The target is a putative integrase/recombinase from an unclassified Synechococcus.

Target sequence: MPPRSLLHAEKSTRPLSEEQFGLLMATIARAAHLDRNAKRDYALIRCSYLFGCRVSEIATISWEDIEVLDDGGQIHLFGKGSKRRVVRVSSDTLALFEGLGRGEAEAYVFPSPRGRGHLTRQAIGDVCRKWGRAAGFHVHPHQLRHSHATHAVQRGVDVFTLQATLGHSSSATTGHYVVANPLDSSSLRLG

Starting minibinder sequence: EDEENAEFAETLRETLIEAGGSPEQIDEAFKQYANENGIPGKKPEDFTDEQLLTAAAIFRRALR

Structure prediction before any mutation:
């Protein structure tokens, strides 16, 4: 496989606009009957955006981390320092996971196709670059988390709700300690 | 890698301008955040993602 250095050299690491993200998702969706990985890649990219998660967090989601509730669900994410957070998600978001075929509780949602474990950081990067090129622009995995954050700020999402969703530390330097509403998330506000 | 934060900071600044903030108000808000949060004199391109986002979200809500 030839190196991707030319695409990296033309890189933009800017968060995607909502229009660019929409085009990216539509591009993958249109390929679903032509590309056997499109359904998986769609779920990977859209959920990375909707959860605002890091590559390592989306890569390691297991089926037991996805909790179905009466109205949507909750995703349990494990970030730096073994910190756990819960992101409230819509029923449409849950449908993306269920469409992949639910596996055993401890199995990864995005397993490695060649070996044990989950998709690697490189594989996820390749997925993003593949579909970005198909959509006509560069996509890097960390842009998805920054895109979530930027879009949430644009929509005026409360800082404490956004911090809780992204796994940021609650900052005592904001003057008040406020507990985020456990029934809300910026994921719900974005889709 | 550090360039990624600079582009994130720039995009957040543009988002705040589109929401109605003047460039001067935004620059002062980030400076004030730095002073109040233990990083005086630090430029937004050198903020962590958490600091950038926190400062931007606070300012955005104040623009109502």
């Amino acid at each position: 496989m030839p190196p991707r250095s030319l695409l990296h050299a033309e890189k933009s690491t800017r968060p995607l606009s909502e229009e660019q993200f929409g085009l990216l998702m539509a591009t993958i969706a249109r390929a679903a009957h032509l590309d056997r990985n499109a359904k998986r890649d769609y779920a990977l990219i859209r959920c990375s955006y909707l959860f605002g998660c890091r590559v390592s967090e989306i890569a390691t989601i297991s089926w037991e981390d996805i909790e179905v509730l009466d109205d949507g669900g909750q995703i349990h994410l494990f970030g730096k320092g073994s910190k756990r957070r819960v992101v409230r998600v819509s029923s449409d978001t849950l449908a993306l996971f269920e469409g992949l075929g639910r596996g055993e509780a401890e199995a990864y949602v995005f397993p490695s196709p060649r070996g044990r474990g989950h998709l690697t950081r490189q594989a996820i990067g390749d997925v993003c670059r593949k579909w970005g090129r198909a959509a006509g622009f560069h996509v890097h995995p960390h842009q998805l988390r920054h895109s979530h954050a930027t879009h949430a700020v644009q929509r005026g999402v409360d800082v404490f709700t956004l911090q809780a969703t992204l796994g940021h530390s609650s900052s005592a330097t904001t003057g008040h300690y406020v507990v985020a509403n456990p029934l809300d998330s910026s994921s719900l506000r974005l889709g | 890698e550090d360039e990624e934060n600079a582009e994130f900071a720039e995009t957040l600044r543009e988002t705040l301008i589109e929401a109605g903030g003047s460039p001067e108000q935004i620059d002062e808000a980030f400076k004030q955040y730095a002073n109040e949060n233990g990083i005086p004199g630090k430029k937004p391109e050198d903020f962590t993602d958490e600091q950038l986002l926190t400062a931007a979200a606070i300012f955005r809500r104040a623009l109502r």

Every structure and binding effect described here is computed rather than measured.

True or false: relative to the starting design, the binder edits A57I and R60H in helix 3 would favor binding.

Result: False; they are predicted to disfavor it strongly. In the parent, meaning the best design so far, A57 rests against target V159, while R60 hydrogen-bonds to the backbone of target V153 and Q154. The edited design cannot be placed reliably. Crowding by isoleucine or loss of arginine's reach could be responsible, and neither edit is kept.

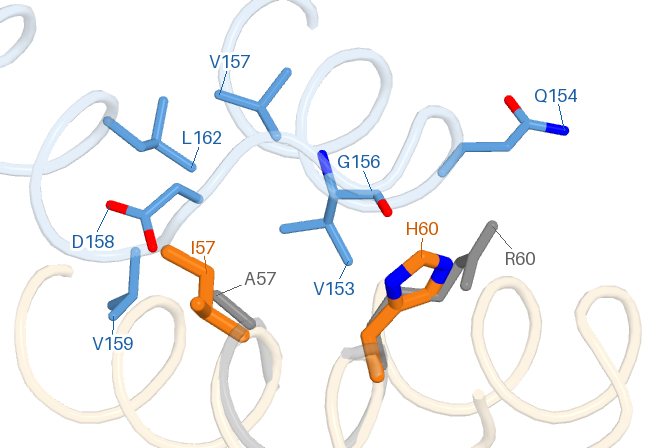
R60H and A57I overlaid on the parent's pose near target V153, Q154 and V159, with old side chains gray, new ones orange and target residues blue. These views use one predicted model apiece and draw its polar contacts as dashes; the description keeps to bonds found in a majority of the models.

Is binding preserved in the design with E50L and A56Q, both in helix 3?

Result: No, predicted binding is greatly reduced, and the parent stays. E50 originally lies against target H168, and A56 only grazes target V153. With no dependable pose afterward, losing the acid cannot be separated from enlarging the alanine.

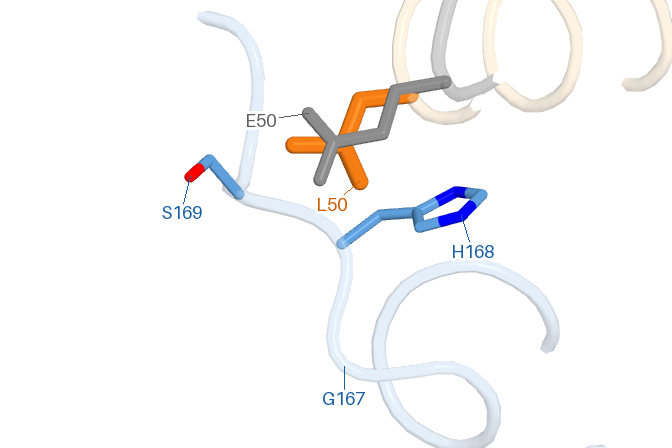
E50L overlaid on the parent's pose, beside target G167, H168 and S169.

How does the design with E7Y in helix 1 stack up against the parent?

Result: Ahead on predicted binding, so it becomes the parent. Glutamate's hydrogen bonds to target T13 and the R14 backbone give way to tyrosine packing against target K11 and R14. The ring plausibly suits the long hydrocarbon stems of these basic residues.

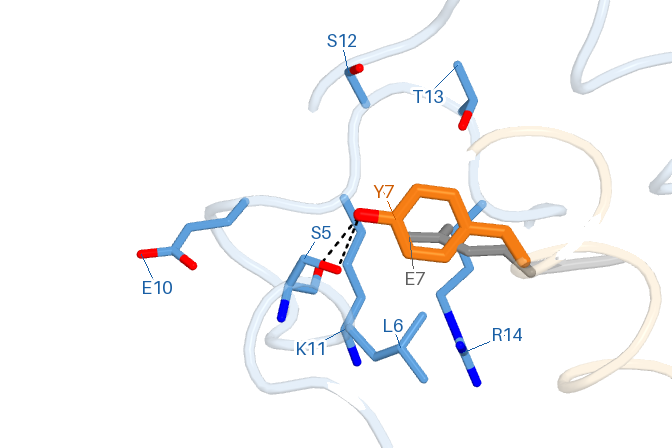
E7Y with target K11, T13 and R14.

True or false: T11F in helix 1 with T54Y in helix 3 would favor binding.

Result: False; modelled binding is far weaker, and both are dropped. The parent's T11 touches target P15 and T150, while its T54 meets target V159 and hydrogen-bonds to Q163. No convincing pose emerges, perhaps because at least one site lacks room for an aromatic ring.

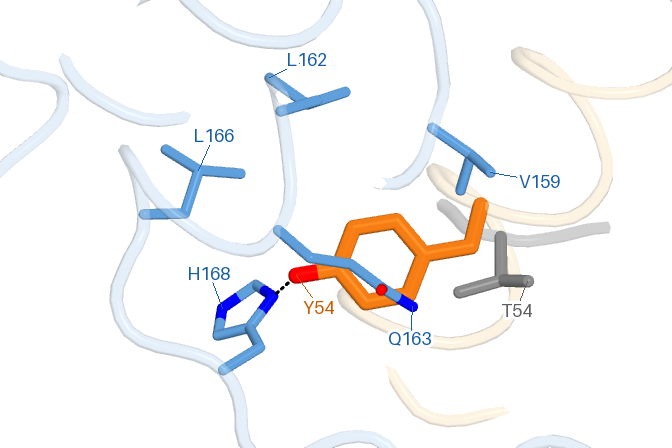
T54Y with target V159, L162 and Q163.

Is binding preserved with D49Q in helix 3?

Result: No, it is predicted to fall, so the parent stands. Aspartate hydrogen-bonds to target H146, which glutamine only brushes, and binder R60 loses its bond to the target's V153 backbone. This suggests that negative charge is useful at position 49.

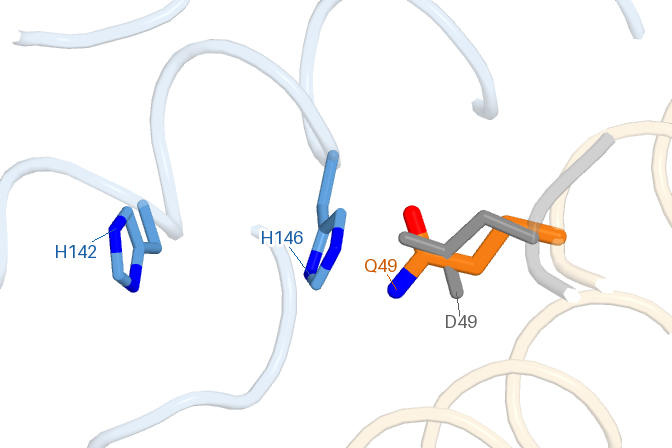
D49Q with target H142 and H146.

How does R60M in helix 3 compare with the parent?

Result: Behind it on computed binding, so arginine stays. The design has no reliable pose. Methionine is long but cannot donate hydrogen bonds to the backbone of target V153 and Q154, so arginine's polar tip probably matters.

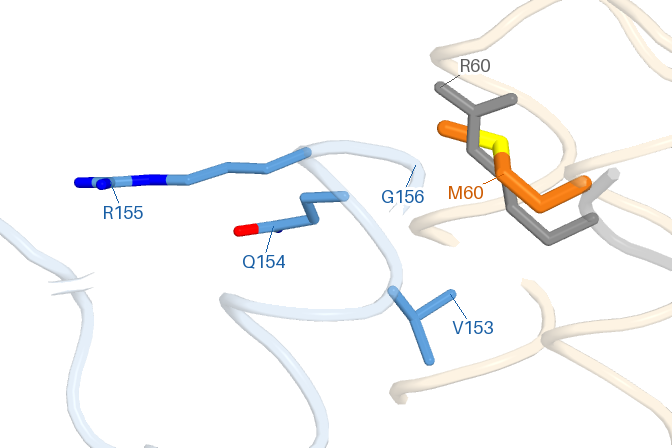
R60M with target V153, Q154 and G156.

True or false: F8L and E10R, both in helix 1, would favor binding.

Result: False; the pair is expected to disfavor it and is set aside. F8 lies against target H146 and A149, whereas leucine meets target P15. The binder shifts, and its R60 loses the bond to the target's V153 backbone. Binder position 10 has no steady contact before or after, though its charge reversal may still contribute.

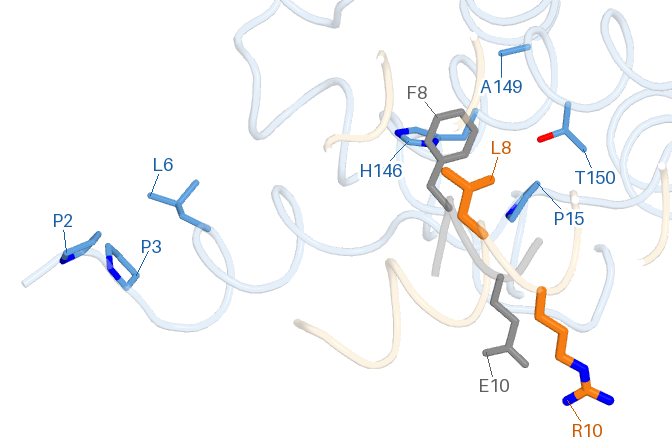
F8L and E10R with target L6, P15, H146 and A149.

Is binding preserved with E18I in helix 1?

Result: No, predicted binding drops sharply, and E18 is retained. Glutamate only skims target Q154, yet the isoleucine design cannot be positioned with confidence. The contacts do not explain so large a loss.

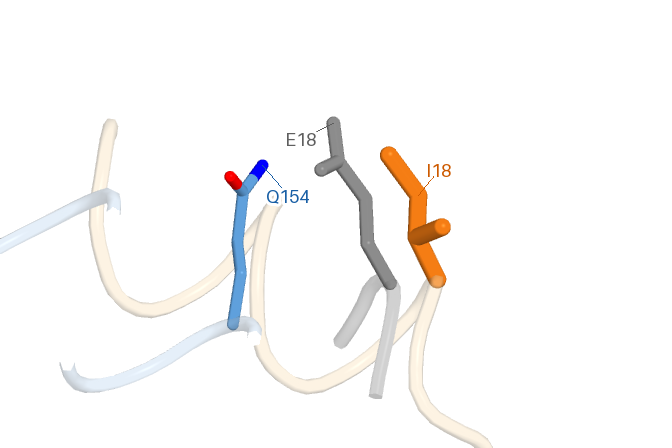
E18I with target Q154.

How does N37Q in helix 2 stack up against the parent?

Result: Roughly level on predicted binding, and the parent is unchanged. Asparagine hydrogen-bonds to target T173, while the longer glutamine just grazes target S171 and T173. Gains elsewhere may compensate: binder Y7 meets target E10, and binder E50 bonds to the target's S169 backbone.

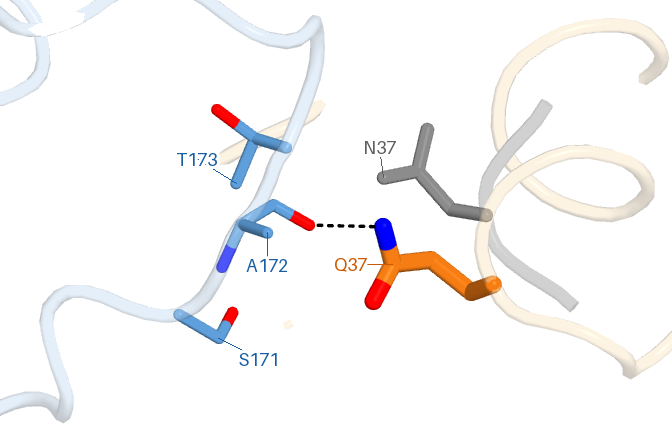
N37Q with target S171, A172 and T173.

True or false: F8Y in helix 1 with N37H in helix 2 would favor binding.

Result: False; computed binding is much weaker, and neither is adopted. In the parent, F8 sits against target H146 and A149, and N37 bonds to target T173. The new design has no trustworthy pose. A buried tyrosine hydroxyl or a poorly fitting histidine might be the cause.

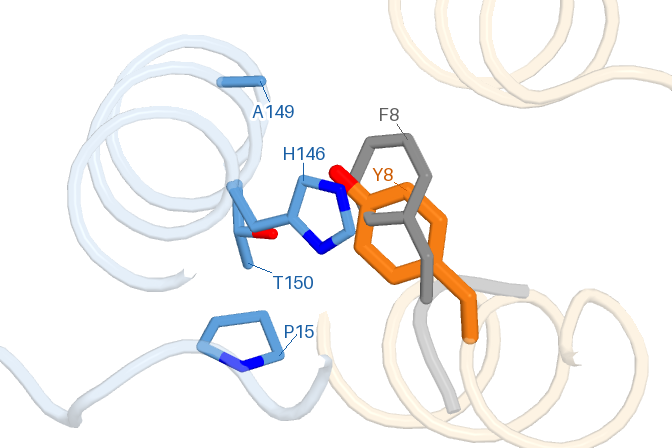
F8Y with target P15, H146, A149 and T150.

Is binding preserved with T15V in helix 1?

Result: Preserved and improved in the prediction, making this the parent. Threonine touches target Q154, and valine adds target V153. Swapping a hydroxyl for a methyl keeps the branched shape and likely suits that nonpolar neighbor. Binder E50 also gains a hydrogen bond to the target's S169 backbone.

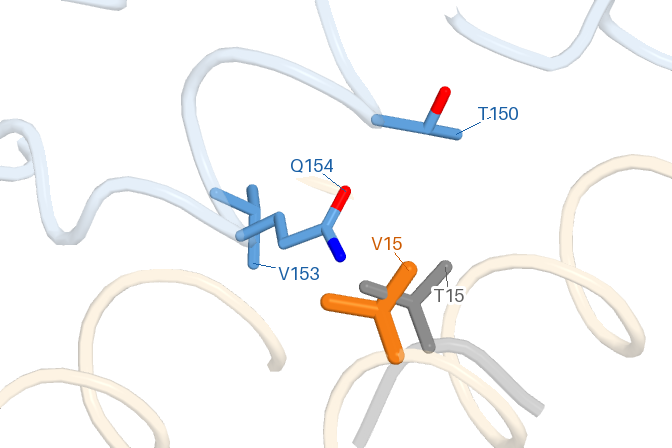
T15V with target T150, V153 and Q154.

How does the design with E3H in helix 1 and D49E in helix 3 compare with the parent?

Result: Ahead on modelled binding, and both edits carry forward. Where D49 bonds only to target H146, E49 hydrogen-bonds to target H142, H146 and H168 and forms a salt bridge with R145. Its extra methylene appears to bring the charge within reach of this cluster. Binder H3 also meets target A9 and T13, where E3 has no steady contact, so the credit may be shared.

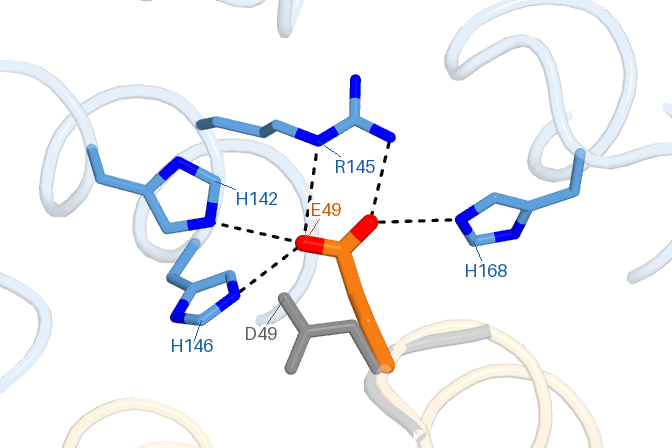
D49E with target H142, R145, H146 and H168.

True or false: E10V in helix 1 with E45L in a loop would favor binding.

Result: False; predicted binding is essentially unaffected, so the parent remains. Binder E10 by now touches target L6 and forms a salt bridge with target R14, which valine scarcely reaches. E45L removes only a glancing contact with target P3. Neither acid seems essential.

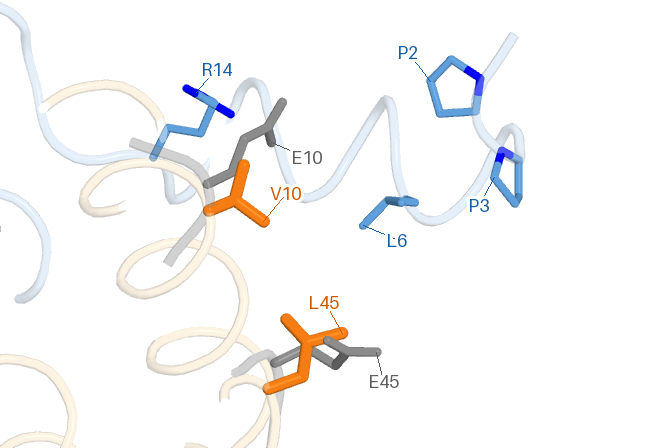
E10V and E45L with target P3, L6 and R14.

Is binding preserved with F8L in helix 1 and R61N in helix 3?

Result: Preserved and predicted to improve, giving a new parent. R61 hydrogen-bonds to the backbone of target G156, while the shorter asparagine bonds to the backbone of target G156, V157 and V159. L8 keeps phenylalanine's contact with target H146 but gives up A149 and T150. Since F8L also appears in an earlier losing pair, the amide's fit to the target loop is the likelier explanation, though neither edit is tested alone.

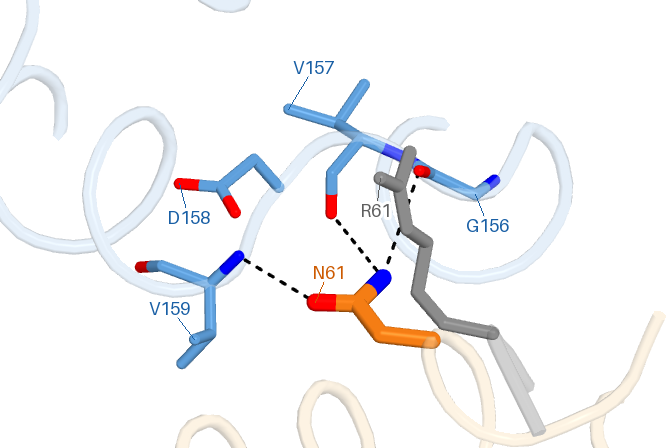
R61N with target G156, V157, D158 and V159.

How does the design with E49Q and R60S, both in helix 3, stack up against the parent?

Result: Far behind on predicted binding, and both are discarded. Glutamine keeps the hydrogen bond to target H146 but loses those to H142 and H168, along with the R145 salt bridge. Serine holds none of arginine's contacts around target V153, and the binder shifts. Both losses plausibly count, as D49Q and R60M each weaken modelled binding alone.

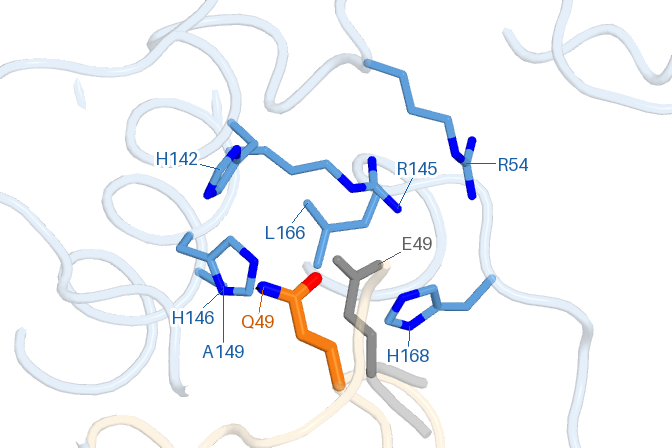
E49Q with target H142, R145, H146 and H168.

The best design overall carries E3H, E7Y, F8L, T15V, D49E and R61N. Its interface is modelled with confidence, and it is predicted to bind far better than the start.

Final sequence: EDHENAYLAETLREVLIEAGGSPEQIDEAFKQYANENGIPGKKPEDFTEEQLLTAAAIFRNALR

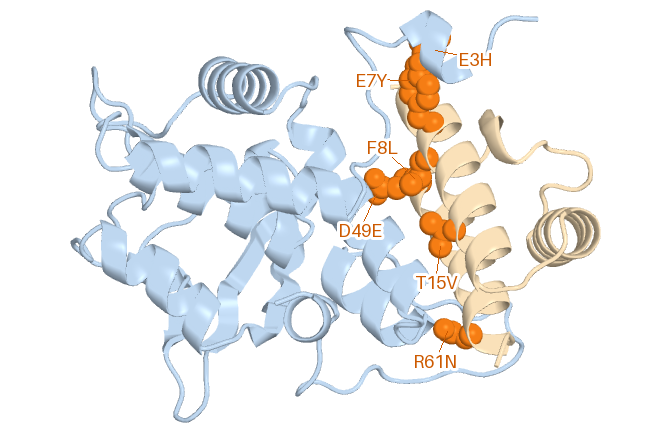
The final complex, with the target pale blue, the binder pale orange and side chains that differ from the start as orange spheres.

On binder helix 3, the predictions favor well-placed polar groups: glutamate at 49 for the target's R145 and nearby histidines, arginine at 60 for the backbone of target V153 and Q154, and probably asparagine at 61 for the backbone around target G156. Between them, binder L53 covers target A149 and H168, and binder A57 and I58 meet target V159.

On helix 1, they favor packing: tyrosine at 7 beside target R14 and valine at 15 against target V153. Binder positions 10 and 45 appear more forgiving, and 37 accepts either amide.

The predictions argue against a neutral amide at binder position 49, removing arginine at 60, or isoleucine at 18. Larger side chains at 8, 11, 54, 56 and 57, histidine at 37 and leucine at 50 also warrant caution, although that evidence comes only from paired edits.